# Substitutions in a minibinder designed against YaaA

## The starting design

The starting design was a 64-residue minibinder directed at the peroxide stress protein YaaA of Galactobacillus timonensis. All structures and all effects on binding described here came from computation, not experiment.

Target sequence: MKIIISPAKKMKIEEDIDWETIPSFLPETRLLMGTINAMSSSDKKAMWNCSDAIAKHSEQLFNHMDLYGNRSPALFSYNGIQYQAMAPEAFTTTELAWLQDHLRILSGFYGVVRPLDGIVPYRLEMQAKLTIHGSDSLYHFWGRKLYEAVMDDNRILINLASKEYSDAITPWIDPQRGDRLINIVFGSLHNGKIVITSVHAKKARGKFVRWMAEEQIEDTEKLSQFHEDGYLYSPDHSSETTLVFLQQPDAVRCS

Starting binder sequence: MTDEEFYEQIRMVPIGDIELIVEIARRYKRAGMPRDELREIIFDALFNDLSREEANAALARVER

A model of the two together, with the target as the first chain:
Amino acid sequence: MKIIISPAKKMKIEEDIDWETIPSFLPETRLLMGTINAMSSSDKKAMWNCSDAIAKHSEQLFNHMDLYGNRSPALFSYNGIQYQAMAPEAFTTTELAWLQDHLRILSGFYGVVRPLDGIVPYRLEMQAKLTIHGSDSLYHFWGRKLYEAVMDDNRILINLASKEYSDAITPWIDPQRGDRLINIVFGSLHNGKIVITSVHAKKARGKFVRWMAEEQIEDTEKLSQFHEDGYLYSPDHSSETTLVFLQQPDAVRCS
Amino acid sequence: MTDEEFYEQIRMVPIGDIELIVEIARRYKRAGMPRDELREIIFDALFNDLSREEANAALARVER
């Protein structure tokens, strides 16, 4: 059973925890780096779809990039709400070993990385528009490679990634091969409809990953036992391929 | 009308509610926030949960 999650836009260098493994697709990453560094400044800004200030900082990042220098473990390199809620610094050695075996972080630049893969800061979203050896998108460039890298012999994939990143995987899922994709959804009810906010979903995803590592979850039937931050499993809104957790503040306080 | 206030409003917009993004962004544009700053904050607040097509269409509507 593997778990896929999204990266974060903001990144940092971790100096106290060492990386242990090398990203599986470094040749592809080198190709992307070379392609980006050969682009004009205006084409890079269009690719990043960002302000002039962000484009300038990102261009400097790529101009000075050394894929083999100052690397940090991927799990400790992303600095966003999901990763803050996961609290990677609080994992034990046993929990980190579990994560290294089960958790896969998707990346437009690295393709997919394990928690303890050594990476450098970058900026390249999966939906970025660029041409790479005849491919007009990163989805086309990565093709089937990411699906093959995350699917194991159990053929069970837990989806905690956003749509932007899971779209690199989902077209290749085939139930006829025994593939099972289980989507995890965090929301609340408003006027009988499930409403999802990015901030709350990202926090819940981080805590869900932390919970799975703490409990050493190996059985998909246990996934419905998650209950943090007022989220409770909702059988009525769930299916074989989608587990829905609804936040119920009143149930936490006074029910 | 600050960058921090705009960020906090955008990050609480339900996923898929483009109309609310446009409504909030128009208020900050009228208050003088530059186009690139609006774009940057929207993408930062809704990272991974807003497609580029959706964001660019919303910003085009703000600028009409």

Binder residues Arg11, Pro14 and Ile15 lay along target residues Val195 to Val199, with Ile15 hydrogen-bonded backbone to backbone with target Ile196. Helix 3 faced the target's Asn49 to Ile54 segment. The following loop reached target Pro7 to Lys9, Ser162 and Ser198, and helix 4 met target Gln127. Each round modified the current lead, the best design up to that point, and was compared with it.

## Round 1: Arg11→Phe + Ile15→Lys + Phe47→Glu + Arg52→Asn

These substitutions were predicted to destabilize the complex greatly. Arg11 had packed against target Val199, Ile15 against target Ile196 to Ser198, and loop residue Phe47 against target Ala8, Lys9 and Glu125, which also paired with binder Arg52. The variant had no reliable pose, and no single substitution could be blamed.

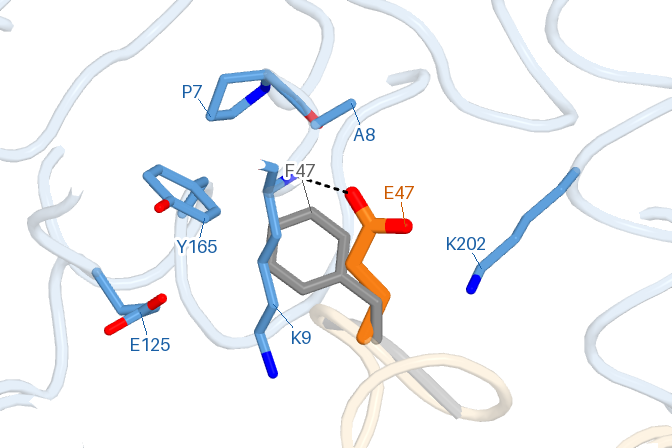
Phe47→Glu near target Ala8, Lys9 and Glu125, with the old side chain gray, the new one orange and target residues blue. The close-ups each come from a single predicted structure, whose polar contacts are dashed; the description keeps to bonds found in a majority of the models.

## Round 2: Glu40→Gln

This helix 3 substitution was predicted to be neutral and was not kept. Glutamine preserved the packing against target Ile54, added contact with target Cys50 and hydrogen-bonded to the target's Ser51 backbone. The negative charge appeared dispensable here.

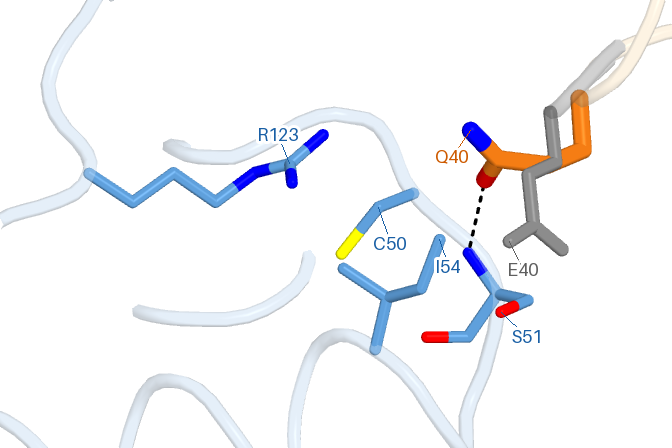
Glu40→Gln beside target Cys50, Ser51 and Ile54.

## Round 3: Asn56→Leu

Predicted affinity was much lower with leucine at this helix 4 position. Asn56 had only grazed target Asn49, yet the variant could not be placed with confidence. Such light contact did not explain the loss, although a polar side chain may better suit the neighboring amide.

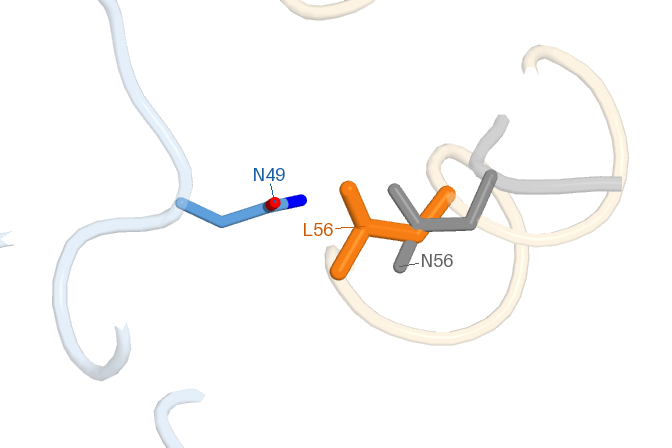
Asn56→Leu, overlaid on the earlier pose, near target Asn49.

## Round 4: Arg11→Glu

The charge reversal in helix 1 was computed to be highly unfavorable. Arginine had rested against target Val199, and glutamate yielded no dependable pose. Arginine's length or charge may have mattered.

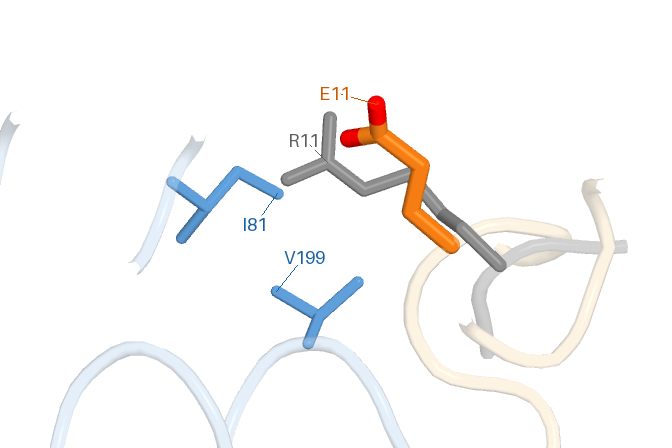
Arg11→Glu, overlaid on the earlier pose, near target Ile81 and Val199.

## Round 5: Arg11→Met + Met12→Tyr + Phe47→Tyr + Asp49→Ala

The predicted effect was strongly negative. Besides altering the contacts of Arg11 and Phe47, the set enlarged Met12, which had brushed target Thr197 and His200, and removed the loop carboxylate facing Asp49's hydrogen-bond partner, target Ser198. With the pose uncertain, these effects could not be separated.

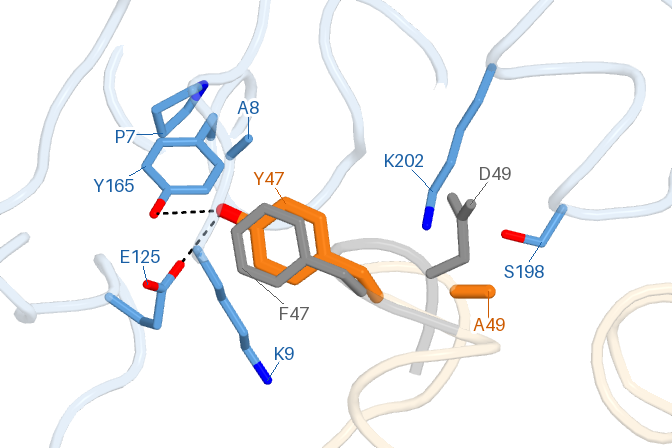
Phe47→Tyr + Asp49→Ala among target Ala8, Lys9, Ser198 and Lys202.

## Round 6: Arg52→Tyr

Tyrosine in helix 4 was predicted to stabilize the complex, and this variant became the current lead. It gave up arginine's salt bridge to target Glu125, hydrogen bond to the target's Met47 backbone and packing on target Ala128. It retained packing against target Asn49 and Gln127 and the backbone hydrogen bond to the latter. A rigid ring may have fitted these amides better than a flexible, charged chain.

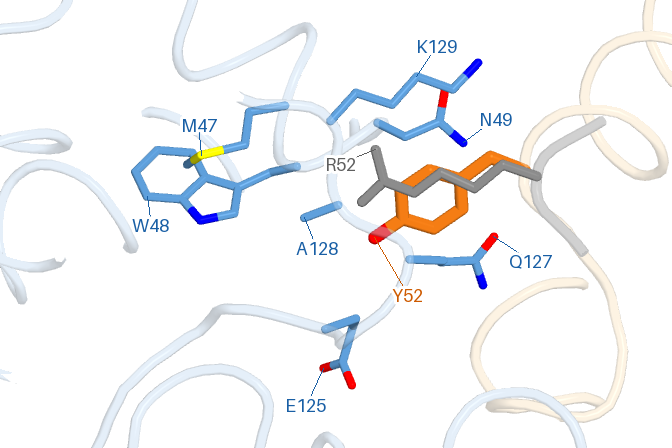
Arg52→Tyr among target Met47, Asn49, Glu125 and Gln127.

## Round 7: Asn48→Leu + Asp49→Ser + Leu50→Tyr + Asn56→Ser

This combination was predicted to be severely deleterious. In the current lead, binder Asn48, Asp49 and Asn56 hydrogen-bonded to target Ser162, Ser198 and Asn49, respectively, while Leu50 skimmed target Gln127. No credible pose emerged, possibly because several polar contacts were disturbed at once.

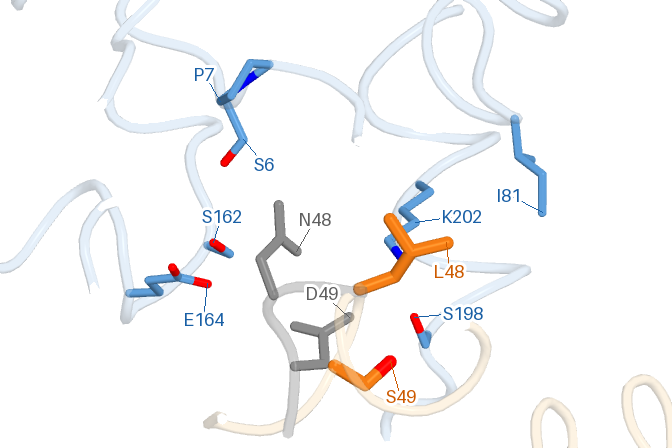
Asn48→Leu + Asp49→Ser, overlaid on the earlier pose, near target Pro7, Ser162 and Ser198.

## Round 8: Met12→Leu

Predicted affinity was essentially unchanged, so methionine stayed. Its packing from helix 1 against target His200 gave way to light contact with target Thr197, Val199 and His200, and binder Asn48 lost a hydrogen bond to target Ser162. Leucine's similar size and hydrophobicity probably made it an adequate replacement.

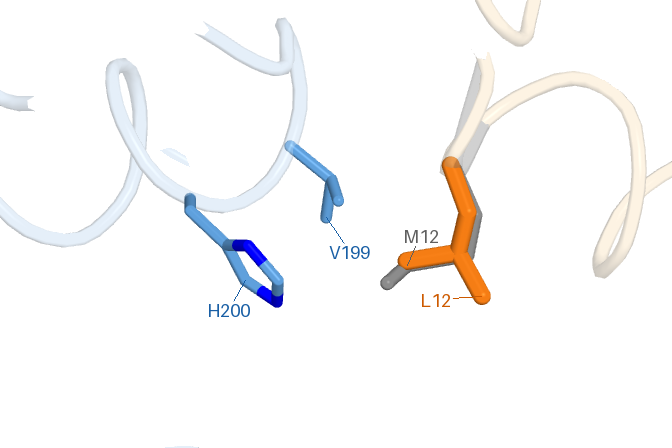
Met12→Leu beside target Val199 and His200.

## Round 9: Leu50→Ile

This loop substitution was computed to be favorable and was carried forward. Both residues made only marginal contact with target Gln127, and binder Asn48 again lost a hydrogen bond to target Ser162. The contacts did not account for the gain; the branched side chain may have influenced the loop's shape.

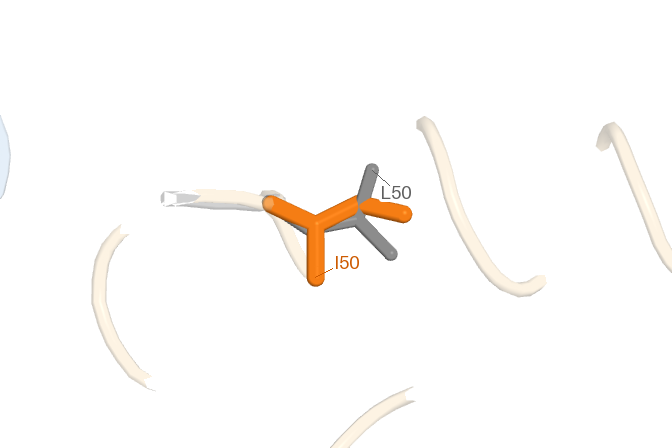
Leu50→Ile, with no target residue close enough to be drawn.

## Round 10: Arg39→Gln + Leu46→Met + Ser51→Phe + Asn56→Glu

Together these lowered predicted affinity sharply. Arg39 in helix 3 had hydrogen-bonded to the target's Cys50 backbone, and Asn56 to target Asn49. Binder Leu46 had lain at the fringe of target Ser198 and Lys202, and binder Ser51 at that of target Gln127. The variant's placement was too uncertain to identify a cause.

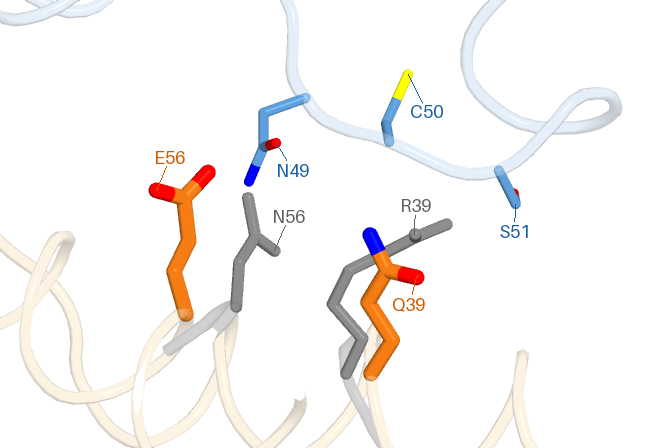
Arg39→Gln + Asn56→Glu, overlaid on the earlier pose, near target Asn49, Cys50 and Ser51.

## Round 11: Phe43→Trp

Tryptophan in helix 3 was predicted to destabilize the complex markedly. Phenylalanine had packed against target Asn49, whereas the larger ring made only glancing contact with target Lys9, Asn49 and Arg123. Elsewhere, binder Asn48 gained a hydrogen bond to target Glu164, and binder Asp36 approached the like-charged target Asp52. The indole was perhaps too bulky to seat properly.

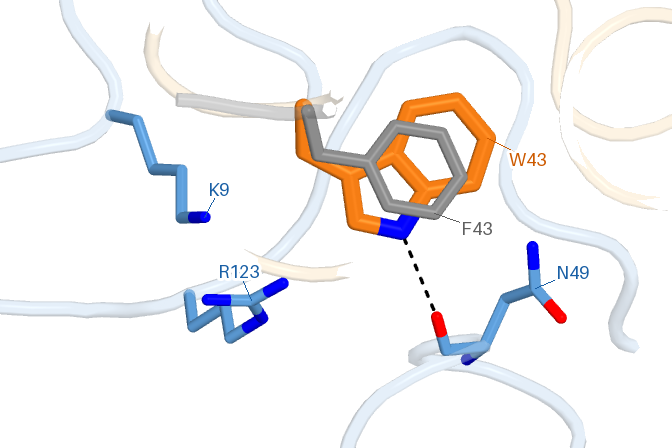
Phe43→Trp among target Lys9, Asn49 and Arg123.

## Round 12: Met12→Glu + Phe43→Glu + Asp44→Glu + Leu46→Ala

The set was computed to be unfavorable. Glu12 hydrogen-bonded to target His200, Glu43 to target Asn49, and the Ala46 backbone to target Ser198. Glu43 also formed a salt bridge with target Lys9, but binder positions 40 and 44 lost theirs, and Phe47 shifted from target Ala8 and Lys9 toward Val199. The new polar contacts apparently did not repay the lost packing and ion pairs.

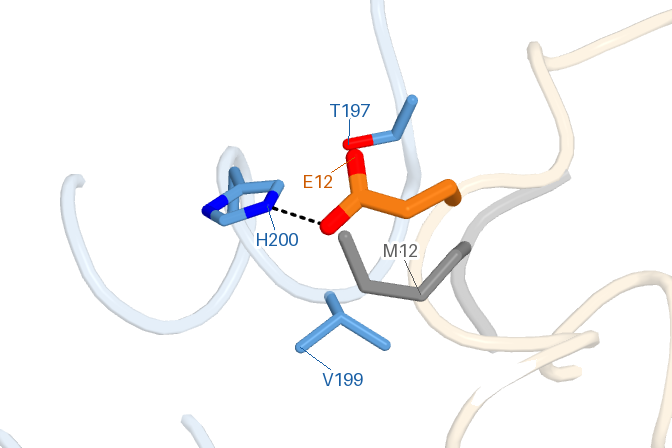
Met12→Glu near target Thr197, Val199 and His200.

## Round 13: Met12→Ile

The predicted effect of isoleucine was large and negative. Methionine had packed against target His200, and its replacement left no trustworthy pose. Since leucine had been tolerated, branching next to the backbone, which helices accommodate less readily, was a plausible cause.

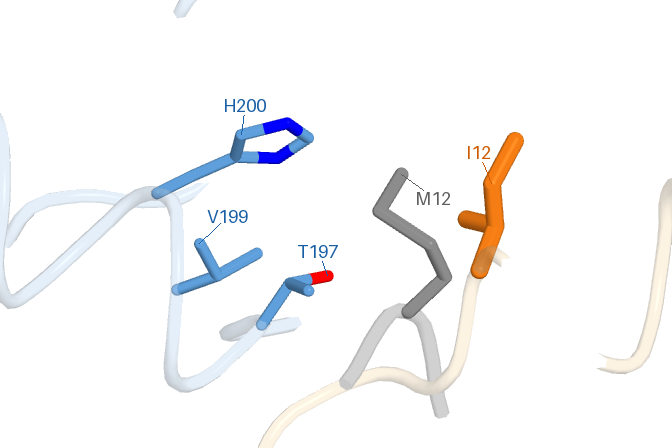
Met12→Ile, overlaid on the earlier pose, near target Thr197, Val199 and His200.

## Round 14: Arg39→Gln + Phe43→Tyr + Phe47→Asp + Ser51→Thr

These substitutions were predicted to be beneficial, and all entered the current lead. Asp47 kept phenylalanine's packing against target Ala8 and Lys9 while adding a salt bridge and backbone hydrogen bonds with Lys9, although it lay near the like-charged target Glu125. Tyr43 packed against that lysine and hydrogen-bonded to target Asn49. Gln39 kept the packing on target Cys50 without arginine's hydrogen bond, and Thr51 remained peripheral.

Binder Glu40 and Asp44 lost their salt bridges to target Lys9, with Glu40 now hydrogen-bonding to target Ser51. Closer engagement of the lysine may have driven the gain, but no substitution was tested alone.

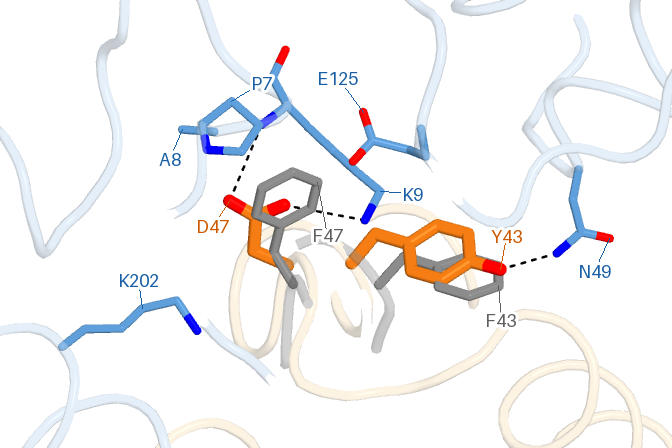
Phe47→Asp + Phe43→Tyr near target Ala8, Lys9, Asn49 and Glu125.

## Round 15: Tyr7→Trp + Met12→Val + Tyr43→Arg + Leu46→Met

Predicted affinity fell steeply. Tyr7 in helix 1 had grazed target Ile81, and the Leu46 backbone had hydrogen-bonded to target Lys202. The variant lacked a reliable pose. Arg43 might have been repelled by target Lys9, against which tyrosine had packed, and Val12 repeated isoleucine's branching, but neither explanation was isolated.

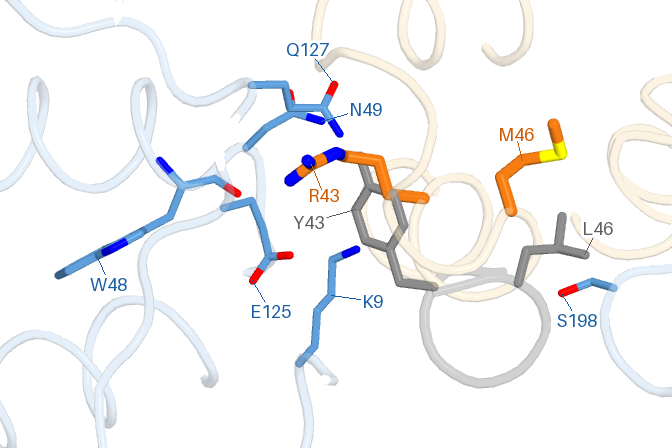
Tyr43→Arg + Leu46→Met, overlaid on the earlier pose, near target Lys9, Asn49 and Ser198.

## Round 16: Gln39→His

Histidine in helix 3 was predicted to be deleterious. It exchanged glutamine's packing on target Cys50 for packing and a hydrogen bond to the backbone at target Asn49. The longer, more flexible glutamine may have reached Cys50 more easily.

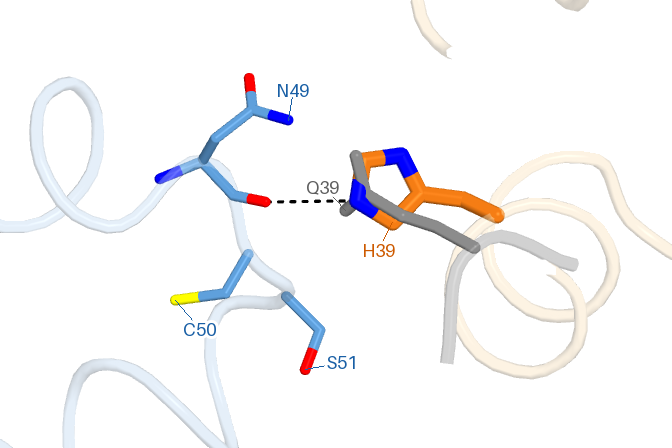
Gln39→His beside target Asn49, Cys50 and Ser51.

## Round 17: Arg11→Lys + Gln39→Asn + Ile50→Lys + Tyr52→Leu

This group was computed to be very unfavorable. In the current lead, Tyr52 packed against target Trp48, Asn49, Glu125 and Gln127 and hydrogen-bonded to the Trp48 backbone. Leucine lacked its ring and hydroxyl, while the other substitutions shortened positions 11 and 39 and charged position 50. Without a dependable pose, responsibility could not be assigned.

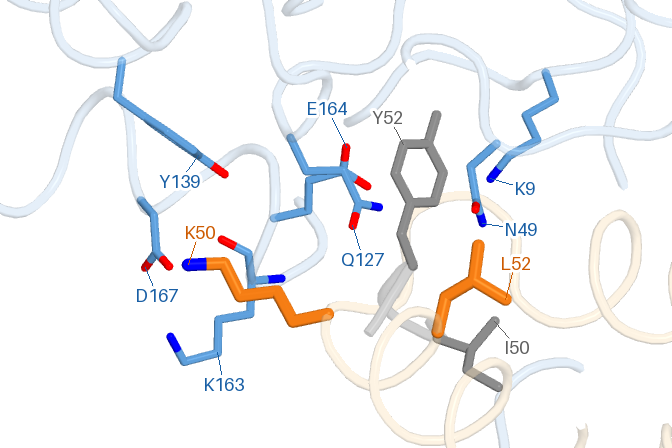
Tyr52→Leu + Ile50→Lys, overlaid on the earlier pose, near target Asn49, Gln127 and Glu164.

## Round 18: Arg11→Asp

Aspartate was predicted to destabilize the complex substantially. It still packed against target Val199 and removed arginine's like-charge approach to target Lys203. However, binder Leu46 lost its backbone hydrogen bond to target Lys202, and Asp47 lost its packing on target Lys9 and hydrogen bond to that residue's backbone. As glutamate had also been unfavorable, arginine may have helped orient the whole binder.

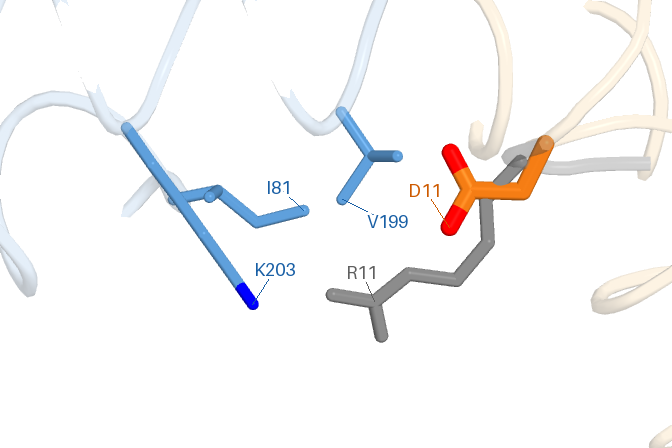
Arg11→Asp near target Ile81, Val199 and Lys203.

## The final design

The best design overall was that of round 14, carrying Arg39→Gln + Phe43→Tyr + Phe47→Asp + Leu50→Ile + Ser51→Thr + Arg52→Tyr. Its predicted affinity was far higher than that of the starting design, and its interface was modelled with confidence.

Final binder sequence: MTDEEFYEQIRMVPIGDIELIVEIARRYKRAGMPRDELQEIIYDALDNDITYEEANAALARVER

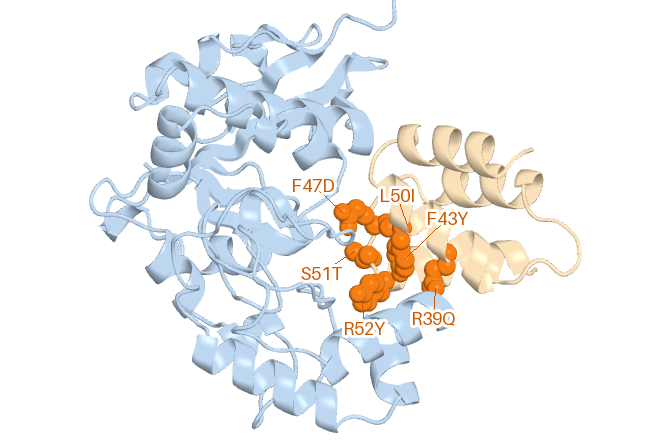
The final complex, with the target pale blue, the binder pale orange and side chains that differ from the start as orange spheres.

## What the predictions favored

At target Val199 and His200, the predictions favored binder Arg11 and methionine or leucine at position 12. Binder Pro14 and Ile15 lay along the adjoining target segment, although neither was varied alone.

Around target Lys9 and Asn49, they favored binder Tyr43 and Asp47, supported as a group with Gln39 and Thr51. Tyrosine was preferred to arginine at position 52, against target Asn49 and Gln127, and isoleucine to leucine at position 50, while position 40 accepted glutamate or glutamine. Polar binder residues Asn48, Asp49 and Asn56 remained as hydrogen-bond partners for target Ser162, Ser198 and Asn49.

The clearest choices to avoid were acidic residues at binder position 11, isoleucine at 12, histidine at 39, tryptophan at 43 and leucine at 56. New hydrogen bonds or salt bridges did not by themselves raise predicted affinity; the preferred side chains generally also preserved close packing.